Researcher: The target is a DUF1801 domain-containing protein from Pseudomonadota: MMQMREILFQAANETPGVGNITECLKWGEPSYLPEKSGVGTTVRLAWKQKQPGRVSVFLHCQTNLVERIRGIYPDVFSFEGNRQLSVPVGAPLPEEELQHCFSMALTYHLRKKTG

The starting nanobody, numbered sequentially along its chain, is: QVQLVESGGGLVQAGDSLRLSCAASGRTRGLHTMAWFRQAPGKEREFVAAINLSDGSTYYADSVRGRFTISKDNAKNTVNLRMNSLKSEDTAIYYCAAIKFNLDLDITDSKFLWYWGQGTQVTVSS

Co-folded model of the target and the binder:
């Protein structure tokens, strides 16, 4: 089921400044990054046998994205460590919340920074 | 998909007031900020005003501060721009724009706005 991938590409298409997305497959797990440098950070999807019934999103460990997402959506996703959030496969996906998370990652380097 | 439709433009004289409205329809859930931009002939599109839909915070370009007021009507998914003490320099096409989610992007930069209306003409004669 590729609904998660579809939501990611929808976020990329709708979020200004992201542009084209590069997809790189390693061991059957895709990673996504805006093709233009200086735009976003890598998003990895994992939906294989390691956690049956769940789809996981891995974000770059040097970002604060998982911490920020936990603050925004504490009850929507399951979180593990500072890199991973997941959702159950058998239920409707939280599409708006996932779009937000993907847009945050895909524009990570475009955002205004304090300092 | 969000559709934005502006209304209320027209021809007025300097010193007059005018009220623009922008109605949002479609998948409006998650809209974070609505804004007004304007574009005069031969110039680039510039930021005018914005309102945060969750907390009501407002932001204005220096050229309109004190003369323009942006407000929202959550029940109607409508944002209004009350323009007082209009000057000939305010002549432009006024565009409604919007962004979903708080992404910490600079909303005064038009390239980061997700949705745009068709624009409404405001002409201020001397």
């Amino acid at each position: 089921m590729m609904q998660m991938r579809e939501i990611l590409f929808q976020a990329a298409n709708e979020t200004p400044g992201v542009g084209n997305i590069t997809e790189c497959l390693k061991w059957g797990e895709p990673s996504y990054l805006p093709e233009k440098s200086g735009v976003g950070t890598t998003v990895r999807l994992a939906w294989k046998q390691k956690q049956p019934g769940r789809v996981s999103v891995f974000l770059h460990c040097q970002t604060n994205l998982v911490e920020r997402i936990r603050g925004i959506y504490p009850d929507v996703f399951s979180f593990e460590g500072n890199r991973q959030l997941s959702v159950p496969v058998g239920a409707p996906l939280p599409e708006e919340e996932l779009q937000h998370c993907f847009s945050m990652a895909l524009t990570y380097h475009l955002r205004k920074k304090t300092g | 998909q969000v559709q934005l439709v502006e209304s209320g433009g027209g021809l007025v004289q300097a010193g007059d007031s005018l009220r623009l409205s922008c109605a949002a329809s479609g998948r409006t859930r998650g809209l974070h900020t609505m804004a007004w931009f304007r574009q005069a002939p031969g110039k680039e599109r510039e930021f005018v005003a914005a309102i945060n839909l969750s907390d009501g915070s407002t932001y204005y370009a220096d050229s309109v501060r004190g003369r323009f007021t942006i407000s929202k009507d959550n029940a109607k998914n409508t944002v209004n721009l009350r323009m007082n003490s209009l000057k000939s320099e305010d002549t432009a096409i006024y565009y409604c724009a919007a962004i979903k989610f708080n992404l910490d992007l600079d909303i005064t930069d038009s390239k980061f706005l997700w949705y745009w209306g068709q624009g409404t003409q405001v002409t201020v004669s001397s």

Modeller: All structures and binding effects here are computational predictions, not experimental measurements.

Researcher: The first mutant has glycine in place of Leu103 and leucine in place of Asp106, both in the binder's CDR3. Leu103 rests against the target's Ser103 and Met104, while Asp106 grazes its Lys112. What does this do to binding?

Modeller: It is predicted to impair binding severely, leaving no reliable pose. Glycine removes a hydrophobic side chain and loosens the backbone, which may explain it. The starting design remains our template.

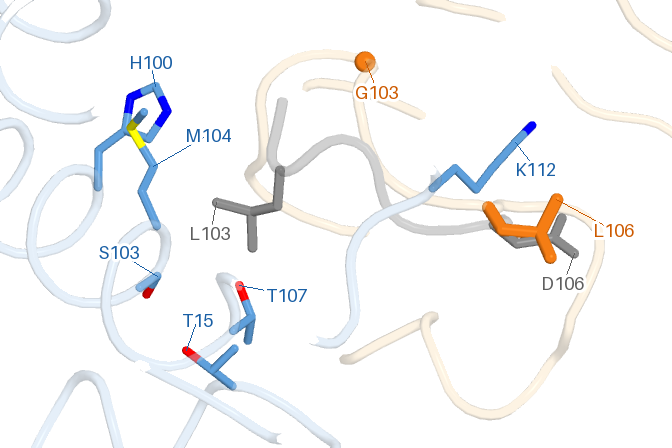
Gly103 and Leu106 overlaid on the template's pose near target Ser103, Met104 and Lys112, with old side chains gray, new ones orange and target residues blue. Here and below, any dashes link polar atoms that lie close in one sampled model; the text follows the consensus of the predictions, so the two can differ.

Researcher: Take methionine in place of Leu103, lysine in place of Leu105 and glutamate in place of Asp106. Leu105 lies against the target's Leu110 and Arg111. Would binding stay the same?

Modeller: No, predicted binding drops sharply, with no dependable placement. Lysine may be repelled by the target's Arg111 and Lys112, though any of the substitutions could be responsible.

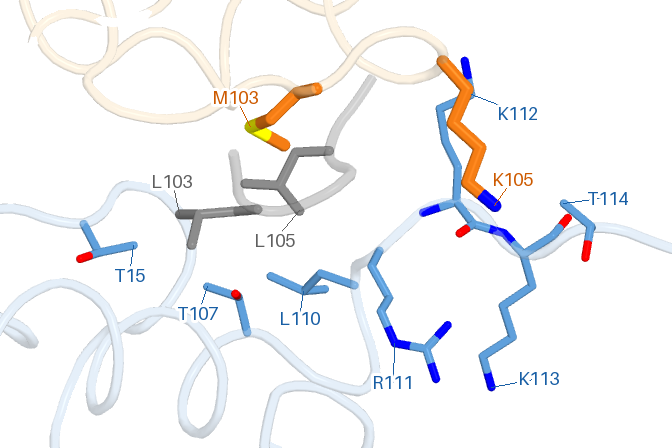
Met103 and Lys105 overlaid on the template's pose near target Thr107, Leu110, Arg111 and Lys112.

Researcher: What's the verdict on tyrosine in place of Phe101 and isoleucine in place of Phe112? In CDR3, Phe101 meets the target's Gln99 and His100, and Phe112 its Leu110.

Modeller: Very unfavourable: the prediction finds no convincing complex. The added hydroxyl may not fit, or isoleucine may cover Leu110 poorly.

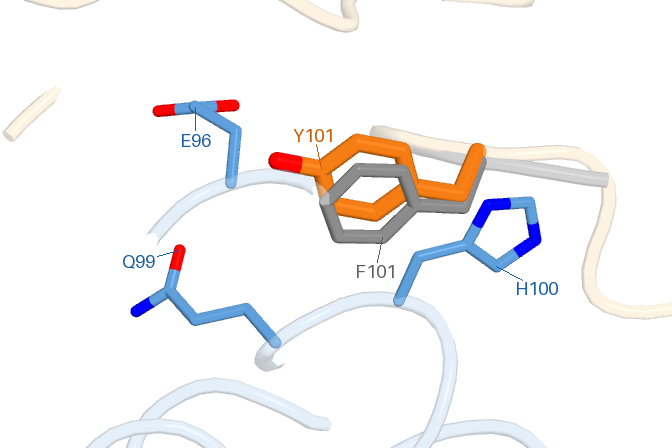
Tyr101 overlaid on the template's pose beside target Glu96, Gln99 and His100.

Researcher: Does serine in place of Phe101, with tyrosine in place of Leu105, compromise recognition? Those residues contact the target's Gln99 and His100, and its Leu110 and Arg111, respectively.

Modeller: Yes, predicted recognition suffers badly and the pose is uncertain. Serine is probably too small to replace the ring's packing.

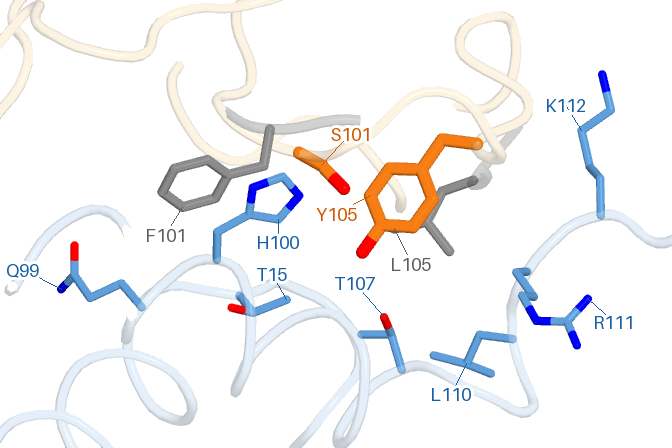
Ser101 and Tyr105 overlaid on the template's pose near target Gln99, His100, Leu110 and Arg111.

Researcher: Keep tyrosine in place of Leu105, but pair it with arginine in place of Lys100, a CDR3 residue salt-bridged to the target's Glu96. The predicted consequence?

Modeller: Improvement. Arg100 bridges both Glu14 and Glu96 on the target and hydrogen-bonds to Gln99, plausibly because its broad charged group reaches several partners. Tyr105 leans on the target's Thr107 and hydrogen-bonds to the Pro16 backbone. Either could drive the gain, and tyrosine's acceptance here points to serine as the previous problem. This becomes the template.

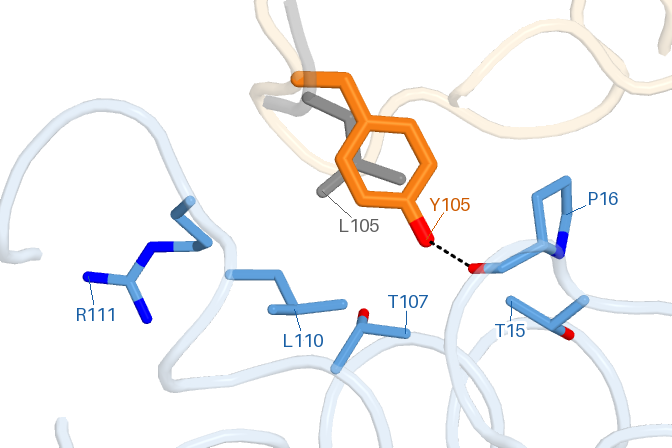
Tyrosine in place of Leu105, near target Pro16, Thr107, Leu110 and Arg111.

Researcher: Now phenylalanine in place of Gly30, tyrosine in place of Thr33 and tyrosine in place of Leu113. The first two, in CDR1, have no stable contacts; Leu113, in CDR3, brushes the target's Pro16. Does this mutant lose affinity?

Modeller: No, it gains predicted affinity, and all three substitutions enter the template. Phe30 settles against the target's Tyr73 and Glu96. That added surface is the likeliest reason, since Tyr33 makes no steady contact and Tyr113 only skims Pro16.

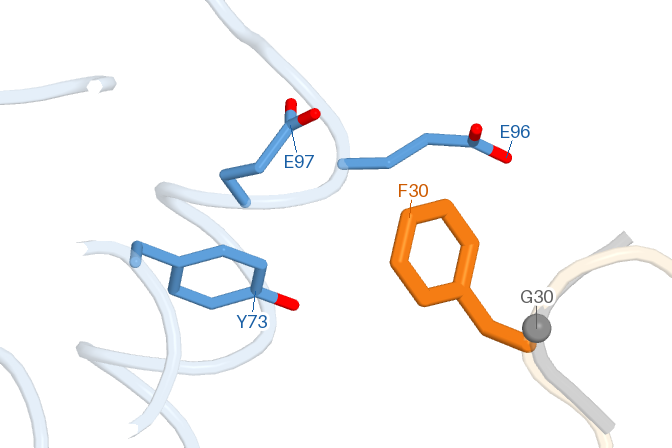
Phenylalanine in place of Gly30, beside target Tyr73, Glu96 and Glu97.

Researcher: What happens with histidine in place of Phe101, the ring on the target's Gln99 and His100, and methionine in place of Tyr113, at the edge of its Pro16?

Modeller: Predicted binding is impaired, so the template stands. His101 keeps those neighbours and adds packing and a hydrogen bond with the target's Glu96. The binder's Asn102 gains a backbone hydrogen bond to target His100, and Met113 still brushes Pro16. These contacts don't explain the decline; perhaps burying a more polar ring is costly.

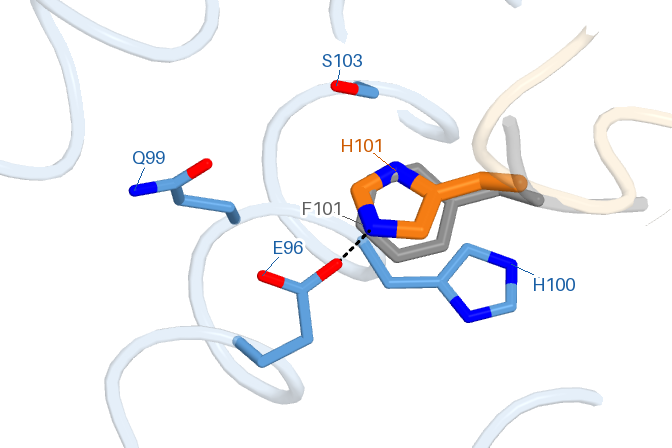
Histidine in place of Phe101, near target Glu96, Gln99 and His100.

Researcher: Consider leucine in place of Phe101, glutamate in place of Leu103 and tyrosine in place of Phe112, which cover the target's His100, Met104 and Leu110 respectively. Would binding hold?

Modeller: No, it is expected to fall steeply, and no trustworthy pose emerges. Burying a charge against Met104 is one plausible cause.

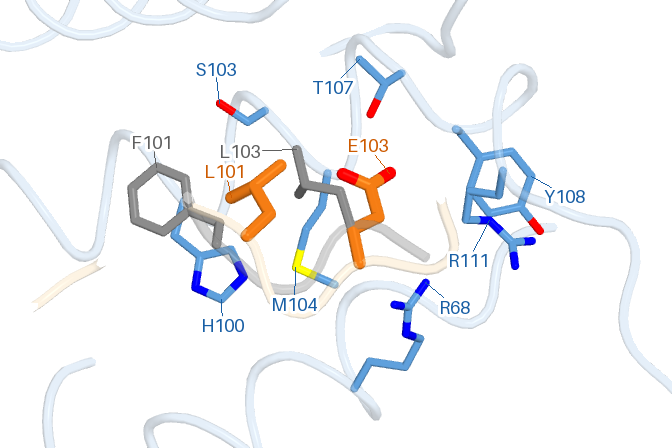
Leu101 and Glu103 overlaid on the template's pose near target His100, Ser103 and Met104.

Researcher: And the verdict on phenylalanine in place of both Leu103 and Tyr105? The leucine sits on the target's Ser103 and Met104; the tyrosine touches its Thr107 and bonds to Pro16.

Modeller: Unfavourable, with much weaker predicted binding. Phe103 additionally reaches the target's His100 and Arg111, but Phe105 barely meets Arg111, and the binder's Asp104 loses its backbone hydrogen bond to target Lys112. The bulkier residue at 103 may push the loop out of position.

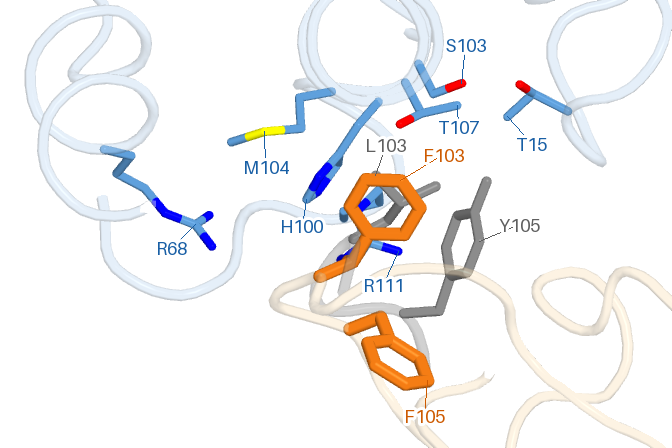
Phenylalanines at binder positions 103 and 105, near target His100, Ser103, Met104, Thr107 and Arg111.

Researcher: Try leucine in place of Phe101, threonine in place of Leu103 and lysine in place of Trp114. The first two cover the target's His100 and Met104; Trp114, in CDR3, lies across its Glu14, Thr15 and Pro16. Is recognition compromised?

Modeller: Yes, heavily in the prediction, which yields no credible arrangement. Shrinking several hydrophobic side chains together probably removes too much packing.

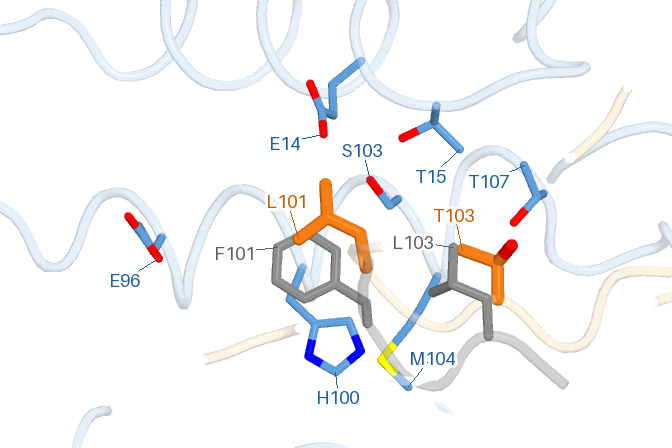
Leu101 and Thr103 at the binder's interface, near target His100, Ser103 and Met104.

Researcher: Next come tyrosine in place of Phe30, glutamate in place of Asp104 and glutamine in place of Tyr105. Phe30 contacts the target's Tyr73 and Glu96, and Tyr105 its Pro16 and Thr107. Asp104 salt-bridges its Arg68, touches Arg111 and shares a backbone hydrogen bond with Lys112. The predicted consequence, briefly?

Modeller: Large improvement, giving a new template. Glu104 keeps the backbone bond and salt-bridges both target arginines, probably thanks to its longer reach. Tyr30 adds packing and a hydrogen bond with target Glu97, and the binder's Arg27, in CDR1, now pairs with Glu96. Gln105 makes only glancing contacts, so the bond to Pro16 seems dispensable. No substitution can be credited alone.

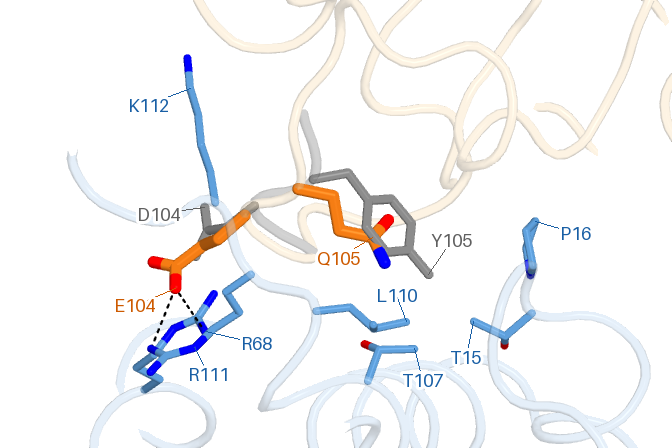
Glu104 and Gln105 of the binder, near target Pro16, Arg68, Thr107, Arg111 and Lys112.

Researcher: Is affinity lost with tyrosine in place of Phe101, phenylalanine in place of Leu103 and tyrosine in place of Asp106? The first two still cover the target's His100 and Met104, and Asp106 now rests against its Lys112.

Modeller: Yes, predicted affinity falls greatly, with no secure pose. Larger side chains may crowd the loop, and an acid beside Lys112 is lost.

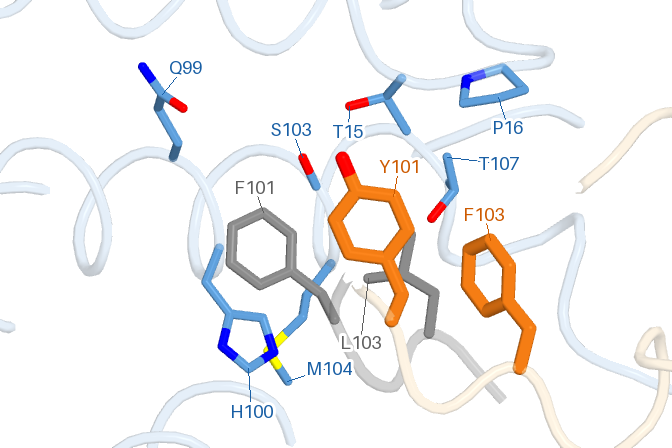
Tyr101 and Phe103 overlaid on the template's pose near target Gln99, His100, Ser103 and Met104.

Researcher: What about aspartate in place of Asn102, glutamate in place of Asp106 and phenylalanine in place of Trp114? Asn102 has a backbone hydrogen bond with the target's Arg68, Asp106 meets its Lys112, and Trp114 spans Glu14 to Pro16.

Modeller: They severely impair modelled binding, and the placement becomes unreliable. Each looks conservative, so the cause is unclear; loop shape or tryptophan's breadth may matter.

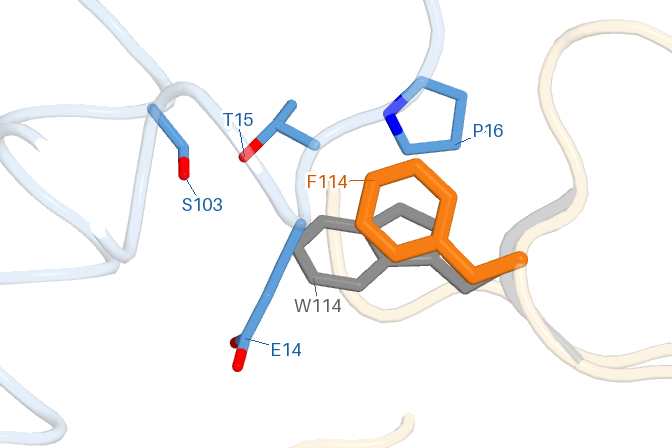
Phe114 overlaid on the template's pose beside target Glu14, Thr15 and Pro16.

Researcher: Would binding be unchanged with tryptophan in place of Phe101, tyrosine in place of Leu103 and glutamate in place of Lys111? The first two contact the target's His100 and Met104, while Lys111, in CDR3, grazes its Pro16.

Modeller: No, a steep decrease is predicted, without a well-defined complex. Smaller and larger replacements at 101 and 103 have both fared poorly, suggesting a close shape requirement, though the charge reversal may contribute.

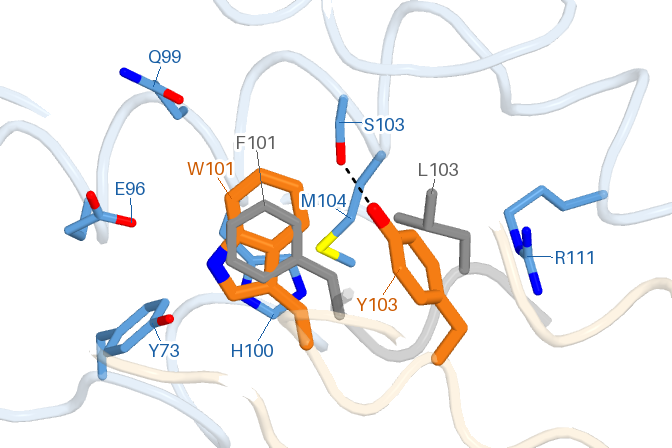
Trp101 and Tyr103 of the binder, near target Gln99, His100, Ser103 and Met104.

Researcher: What's the verdict on methionine in place of both Arg100 and Trp114? Arg100 bonds with the target's Glu14, Glu96 and Gln99, and Trp114 covers its Glu14, Thr15 and Pro16.

Modeller: Unfavourable, with weaker predicted binding. Met100 holds no steady contact, and Met114 keeps only Thr15 and Pro16. Losing the charge pairing and some packing probably accounts for it.

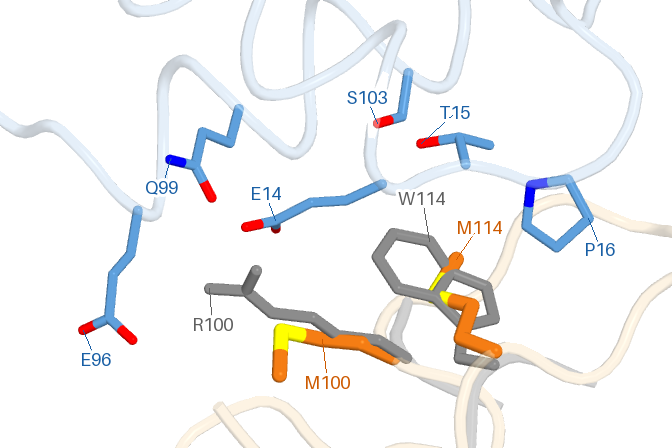
Methionines at binder positions 100 and 114, near target Glu14, Thr15, Pro16, Glu96 and Gln99.

Researcher: Take asparagine in place of Arg27, aspartate in place of Gln105 and tyrosine in place of Asp106. Arg27 pairs with the target's Glu96, Gln105 skims its Pro16, Thr107, Leu110 and Lys112, and Asp106 meets Lys112. Does recognition suffer?

Modeller: Yes, predicted recognition is far poorer, with no settled pose. Removing Arg27's salt bridge may contribute, as may disturbing position 106.

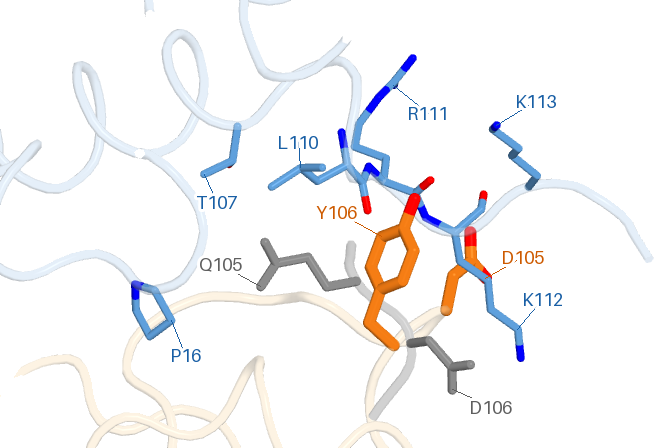
Asp105 and Tyr106 overlaid on the template's pose near target Thr107, Leu110, Arg111 and Lys112.

Researcher: Which design comes out best?

Modeller: The template carrying Tyr30, Tyr33, Arg100, Glu104, Gln105 and Tyr113. It is predicted to bind far better than the start, with a confidently modelled interface: QVQLVESGGGLVQAGDSLRLSCAASGRTRYLHYMAWFRQAPGKEREFVAAINLSDGSTYYADSVRGRFTISKDNAKNTVNLRMNSLKSEDTAIYYCAAIRFNLEQDITDSKFYWYWGQGTQVTVSS

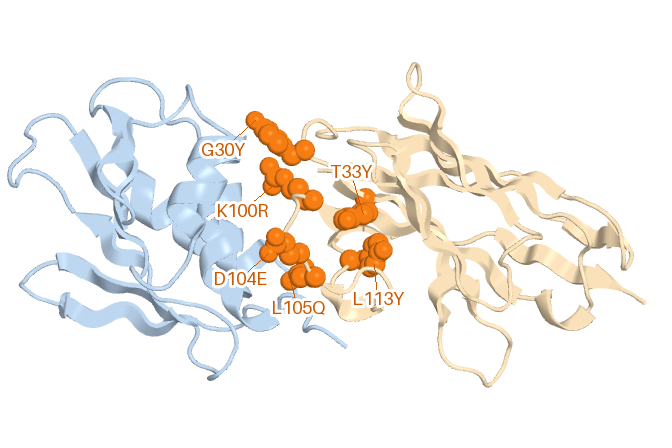
The whole final complex, with the target pale blue, the binder pale orange and side chains differing from the start as orange spheres.

Researcher: So what does this target want from a binder?

Modeller: The predictions favor hydrophobic packing flanked by matched charges. The binder's Phe101 and Leu103 cover the target helix bearing Gln99, His100, Ser103 and Met104, while binder Phe112 covers Leu110 and Trp114 covers Glu14 to Pro16. Arginines at binder positions 27 and 100 suit the acidic patch around the target's Glu96, glutamate at 104 suits its Arg68 and Arg111, and tyrosine at 30 suits its Tyr73 and Glu97.

Binder position 105 accepts leucine, tyrosine or glutamine, but both mutants with a charge there fared badly. The predictions argue against neutralising the arginines or replacing the binder's Phe101, Leu103, Asp106, Phe112 or Trp114, even conservatively, though none of these was changed alone.